The target is 6-carboxy-5,6,7,8-tetrahydropterin synthase, a bacterial enzyme of queuosine biosynthesis. The binding site spans several strands, the loops beside them and parts of nearby helices.

Target sequence: MYEVSVQMTFSAAHRLRGYQGRCENLHGHNYRVEVVAAAEKLDDCGLAVDFGVLKQLLGQVLDRFDHADLNELEEFARVNPSAENIARVIFEGLAAVWPLERARLASVSVWESEASRATYHE

The starting design, a helical minibinder of 85 residues: GYEEQIEGLFERWSRNLSAGRNEAADEAFAEAMRLAQRMLRRLKSGLASDREVREINEAMRAFDRRFEDFVRRSGAENARRGFHR

The two are predicted to dock like this:
């Protein structure tokens, strides 16, 4: 089995509603996102997944998050835009448009800082 | 233009944050984010003139510089208030 991943960044602001029973100030992160695709076999060119294709797919999903107040997005109307929920929402967005038959969407990871990551997989 | 609007919104955010007016600071920053999104949509539309494209790119560079200050200061303020997410 092979895993192929790419990373992209986006800049966004958010706040967690009801965190510790208080109003958090709106604050920002430069989020780093990793998508991992998994394949059992390589194609005739020796590729599990083309990196450019994977970047294009991730970029399409991240486009609406970049330079956004995440709390204003419909996806976060009823759940806080925590790194955990951001990872899940990105995963679900990729799954909805996933065109690859020989590779599956394995996971999405979101770094809120250099040392703090949340990962979603099914 | 766009750059002046971005700088003005970040200055309003900064003043309100320093004064402890947290809701007003959040409003100013949310407006800056919405303006940045409008500019990015305009670029992606392909309908902007070359001059408008240059103006938006200059404004987005200003936004990105100011956003780095926002990340640092808003994070520090939330940490001072006991928030770590």
């Amino acid at each position: 089995m092979y895993e192929v991943s790419v990373q992209m960044t986006f800049s966004a602001a958010h706040r967690l509603r009801g965190y510790q029973g208080r109003c958090e100030n709106l604050h920002g992160h430069n989020y780093r996102v990793e998508v991992v695709a998994a394949a059992e076999k390589l194609d005739d060119c020796g590729l599990a997944v083309d990196f450019g294709v994977l970047k294009q797919l991730l970029g399409q999903v991240l486009d609406r998050f970049d330079h956004a107040d995440l709390n204003e997005l419909e996806e976060f109307a009823r759940v806080n835009p925590s790194a955990e929920n951001i990872a899940r929402v990105i995963f679900e967005g990729l799954a909805a448009v996933w065109p690859l038959e020989r590779a599956r969407l394995a996971s999405v990871s979101v770094w809120e800082s250099e040392a703090s990551r949340a990962t979603y997989h099914e | 233009g766009y750059e002046e609007q971005i700088e003005g919104l970040f200055e309003r955010w900064s003043r309100n944050l320093s004064a402890g007016r947290n809701e007003a600071a959040d409003e100013a920053f949310a407006e800056a984010m919405r303006l940045a999104q409008r500019m990015l949509r305009r670029l992606k539309s392909g309908l902007a003139s070359d001059r408008e494209v240059r103006e938006i790119n200059e404004a987005m560079r200003a936004f990105d510089r100011r956003f780095e200050d926002f990340v640092r200061r808003s994070g520090a303020e939330n940490a001072r208030r006991g928030f770590h997410r």

The binder meets the site with its second and third helices and its tail. All structures and outcomes here are computed predictions, with no experimental check. Each step mutates the parent sequence, meaning the best design so far, and only improvements are carried forward. Mutations are always in the binder.

Q: Step 1 is F67H, in helix 3, where phenylalanine rests on the target's S11, A12, G28 and H29. What does a different ring do?

A: The modelled interface deteriorates sharply. Histidine keeps only the contact with S11, which suggests that this patch of strands needs a larger, less polar ring.

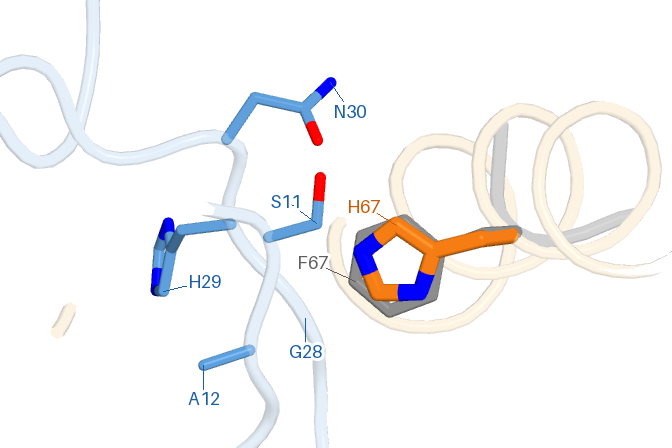
F67H beside the target's S11, A12, G28 and H29, with the old side chain gray, the new one orange and target residues blue. Here and below, any dashes link polar atoms that lie close in one sampled model; a bond that most other predictions lack is treated as absent in the text.

Q: Step 2 is M33F, in helix 2. Methionine touches the target's A12, H67 and A68. How does phenylalanine compare?

A: It is predicted to be neutral. The ring adds the target's A13 and D69, but the binder's F29 loses touch with target residues A13 and L26, so the changes may cancel.

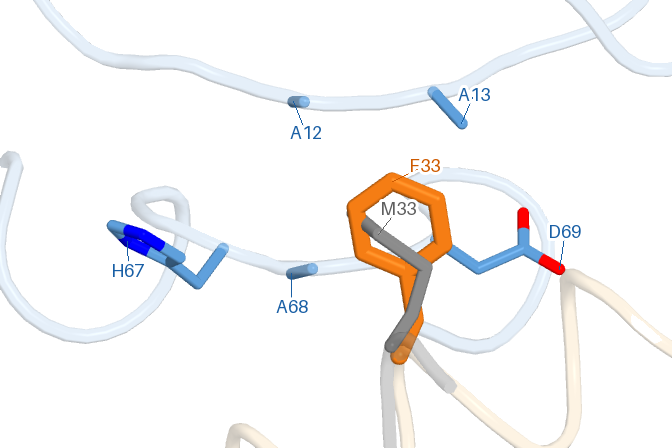
M33F with the target's A12, A13, H67, A68 and D69.

Q: Step 3, G75H, replaces a helix 3 glycine that just grazes the target's H27. What comes of adding a side chain?

A: Predicted binding is about the same. Histidine lies against H27 and hydrogen bonds to the target's G28 backbone, but these added contacts bring no clear benefit.

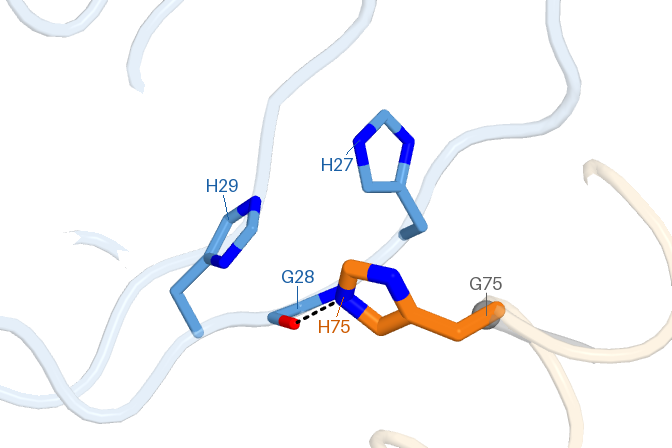
G75H with the target's H27, G28 and H29.

Q: Step 4 is F83K, in the tail. Phenylalanine lies along a target loop at Y19, Q20, R22, C23 and E24. How does lysine fare?

A: The design is less likely to bind, by the model. That packing disappears, and lysine's positive charge sits near the target's R22. Lost contact and repulsion probably both contribute.

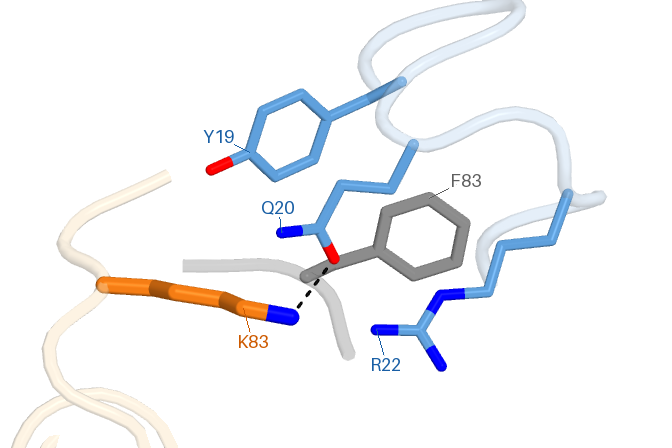
F83K near the target's Y19, Q20 and R22, with the old binder laid onto the new pose.

Q: Step 5, L40V, shortens a helix 2 leucine that leans on the target's H67. Does length matter here?

A: The result is a predicted loss. Valine makes no lasting contact with the target, presumably because it cannot reach far enough.

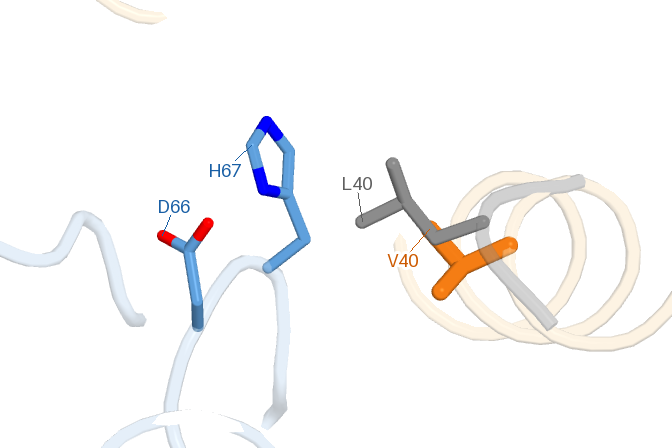
L40V with the target's D66 and H67.

Q: Step 6 is D26Q, in helix 2. Aspartate forms a salt bridge with the target's R15, touches its N25 and L26, and hydrogen bonds to the L26 backbone. What happens without the charge?

A: The modelled interface holds roughly level. Glutamine retains only the packing against L26, and the contacts do not explain why losing the rest costs so little.

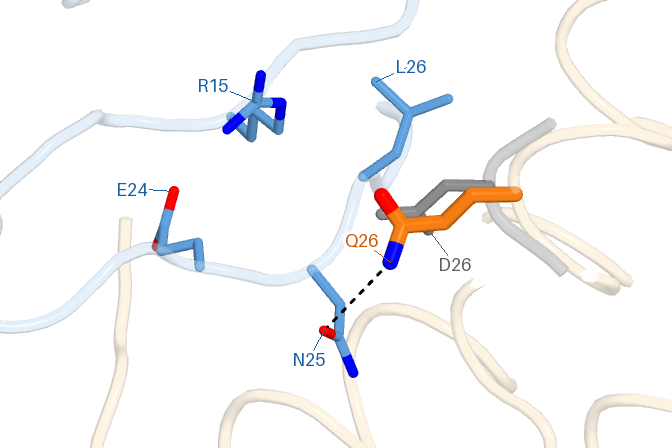
D26Q with the target's R15, E24, N25 and L26.

Q: Step 7 is L17V+L40F+R85K. In helix 1, L17 skims the target's N25, while L40 meets the target's H67. The tail's R85 touches the target's L16 and Y19, pairs with its E84 and makes a backbone hydrogen bond to its H27. What do the three mutations do together?

A: They are predicted to be strongly deleterious. The binder can no longer be placed reliably on the target, so there are no new contacts to interpret, and no single mutation can be blamed.

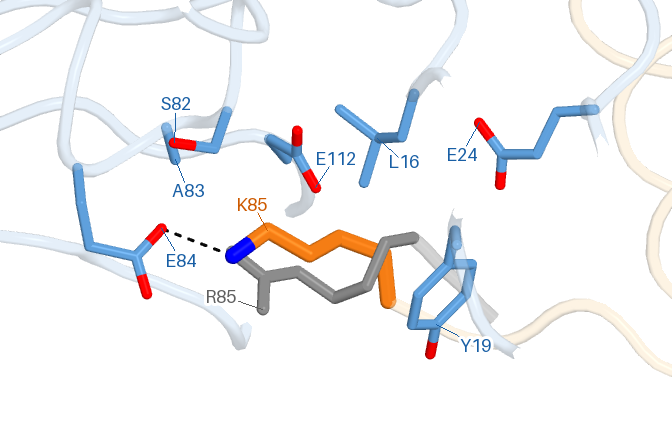
R85K with target residues including L16, Y19, E84 and E112.

Q: Step 8, L40K, returns to the leucine against the target's H67. What does a positive charge do here?

A: Predicted binding is much stronger, and L40K joins the parent sequence. Lysine still touches H67, while adding a salt bridge to the target's D63 and hydrogen bonds to its D63 and D66 backbones. It seems to supply the reach that valine lacked, along with a charge suited to this acidic patch.

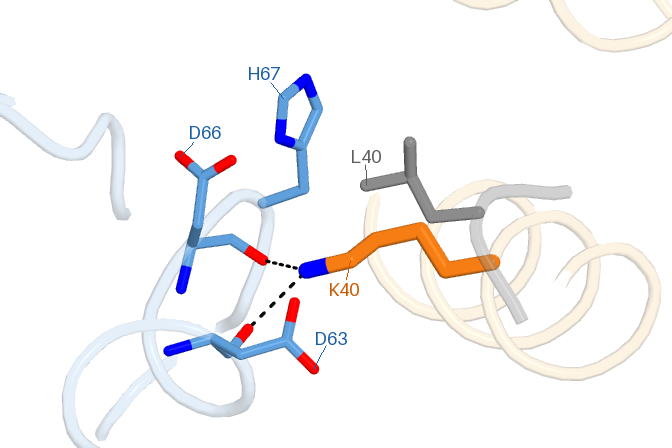
L40K with the target's D63, D66 and H67.

Q: Step 9 is H84F. This tail histidine only brushes the target's Y19 and E24. Does a nonpolar ring change anything?

A: There is no clear predicted gain or loss. Phenylalanine stays just as loosely associated with those two residues, which probably explains the indifference.

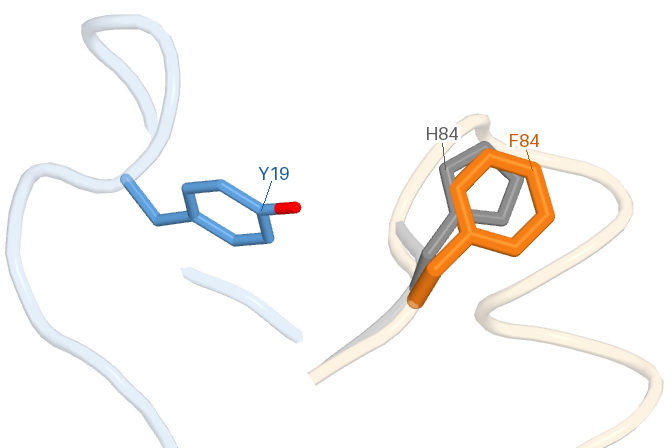
H84F near the target's Y19.

Q: Step 10 is M33L+K44R+F70Y. In helix 2, M33 now contacts the target's A12, H67, A68 and D69, and K44 pairs with the target's D63. In helix 3, F70 covers the target's A13, H27 and G28. How does the combination fare?

A: The modelled interface improves, and all three enter the parent sequence. Leucine sits against H67, A68 and D69, and arginine preserves the salt bridge. Tyrosine keeps the ring's contacts and adds hydrogen bonds to the target's L26 and H27 backbones. Those bonds may help, but this step alone cannot divide the credit.

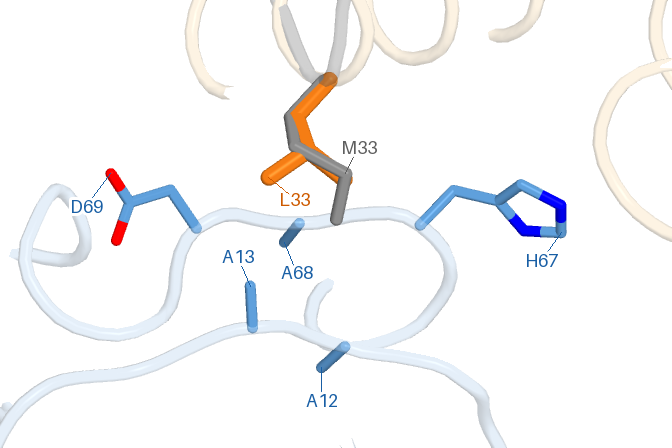
M33L with the target's A12, A13, H67, A68 and D69.

Q: Step 11, L33M, reverses one of those mutations, replacing the leucine on the target's H67, A68 and D69. What does methionine do now?

A: It brings a large predicted loss. Methionine shifts to the target's A13 and L26, keeping only A68, and the binder's D26 loses its links to the target's R15 and L26. Leucine therefore matters in this background, perhaps because it fills the space by H67 without disturbing its neighbours.

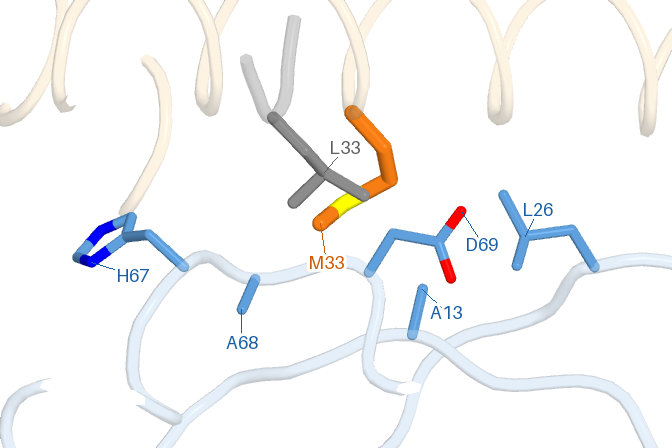
L33M with the target's A13, L26, H67, A68 and D69.

Q: Step 12 is Q37K+Y70F+V71K. In helix 2, Q37 hydrogen bonds to the target's backbone at D66 and H67. In helix 3, Y70 does so at L26 and H27, and V71 rests on the target's G28 and H29. What is the combined effect?

A: Predicted binding is weaker. The binder's K37 hardly reaches the target, F70 packs without the hydroxyl's bonds, and K71 extends to the target's N30. The missing backbone hydrogen bonds are a plausible cause, though the mutations are not tested separately.

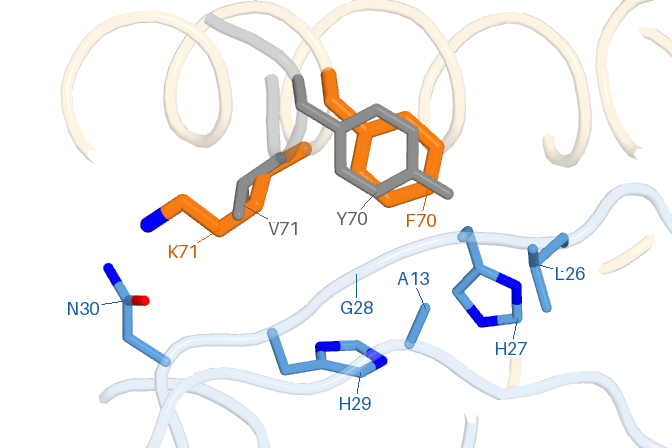
Y70F and V71K with the target's A13 and L26 through N30.

Q: Step 13 is R44K+V71M+H84F. R44 pairs with the target's D63, V71 contacts its G28 and H29, and H84 lightly touches its Y19, E24 and E112. How do these swaps add up?

A: Together they are predicted to be deleterious. Lysine and methionine keep the old partners, and phenylalanine remains peripheral. The cost may be indirect: the binder's D26 loses its salt bridge to the target's R15, and the binder's F67 loses contact with the target's A12 and N30.

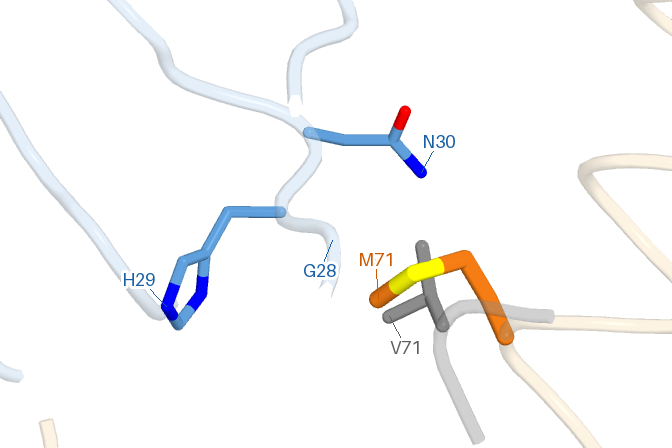
V71M with the target's G28, H29 and N30.

Q: Step 14, D26V, revisits the aspartate that engages the target's R15 and L26. How does a small nonpolar residue compare?

A: By the model, this variant is less likely to bind. Valine touches L26 but forms neither the salt bridge nor the backbone hydrogen bond. Glutamine loses those too without penalty in an earlier parent sequence, so valine's nonpolar character or poor fit to a helix may be the difference.

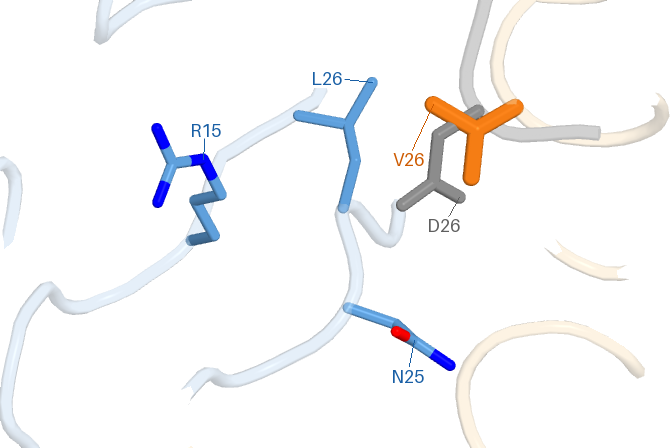
D26V with the target's R15, N25 and L26.

Q: Step 15 is F29A, in helix 2, where phenylalanine now makes only glancing contact with the target's L26. What follows from removing the ring?

A: It is a predicted gain, and F29A is carried into the parent sequence. Alanine is just as marginal at L26, so the contacts do not explain the result. Less bulk might give neighbouring side chains room to settle.

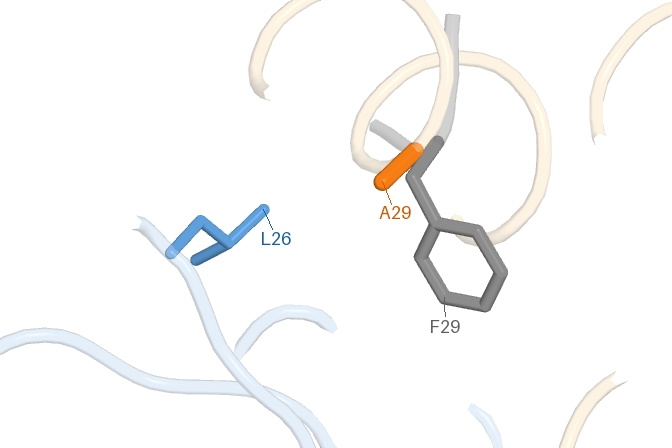
F29A near the target's L26.

Q: Step 16 is N22H, early in helix 2, where asparagine lies against the target's N25. What does histidine do there?

A: The mutation is predicted to be neutral, and the parent sequence stands. Histidine keeps the contact and adds a hydrogen bond to N25, which may be worth little where water can compete for it.

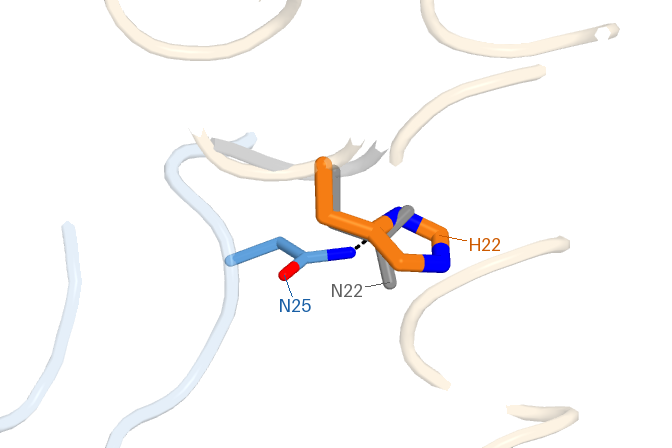
N22H near the target's N25.

The best design overall comes from step 15 and carries F29A+M33L+L40K+K44R+F70Y. Its interface is modelled with confidence, and its predicted binding is far stronger than that of the starting design.

Final sequence: GYEEQIEGLFERWSRNLSAGRNEAADEAAAEALRLAQRMKRRLRSGLASDREVREINEAMRAFDRRFEDYVRRSGAENARRGFHR

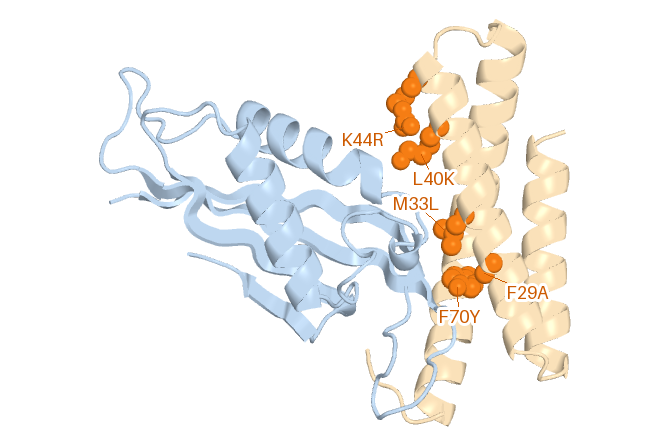
The whole final complex, with the target pale blue, the binder pale orange and side chains that differ from the start as orange spheres.

On the binder's helix 2, the predictions favor a long, positive side chain at position 40, where lysine reaches the target's D63 and nearby backbone. They also favor leucine at 33, against the target's H67, A68 and D69, and a small residue at 29. Aspartate at 26 pairs with the target's R15, though glutamine is tolerated in the starting design.

On helix 3 and the tail, they favor phenylalanine at 67 over the target's strands and at 83 along its loop. The binder's Q37 and Y70 bond to the target's backbone, V71 adds packing, and R44 and R85 meet acidic partners, but these five are only tested in combinations.

The modelled results argue against histidine at binder position 67, valine at 26 or 40, a return to methionine at 33, and lysine at 83 beside the target's R22. Extra contacts alone do not ensure a predicted gain, as the histidines at binder positions 22 and 75 show.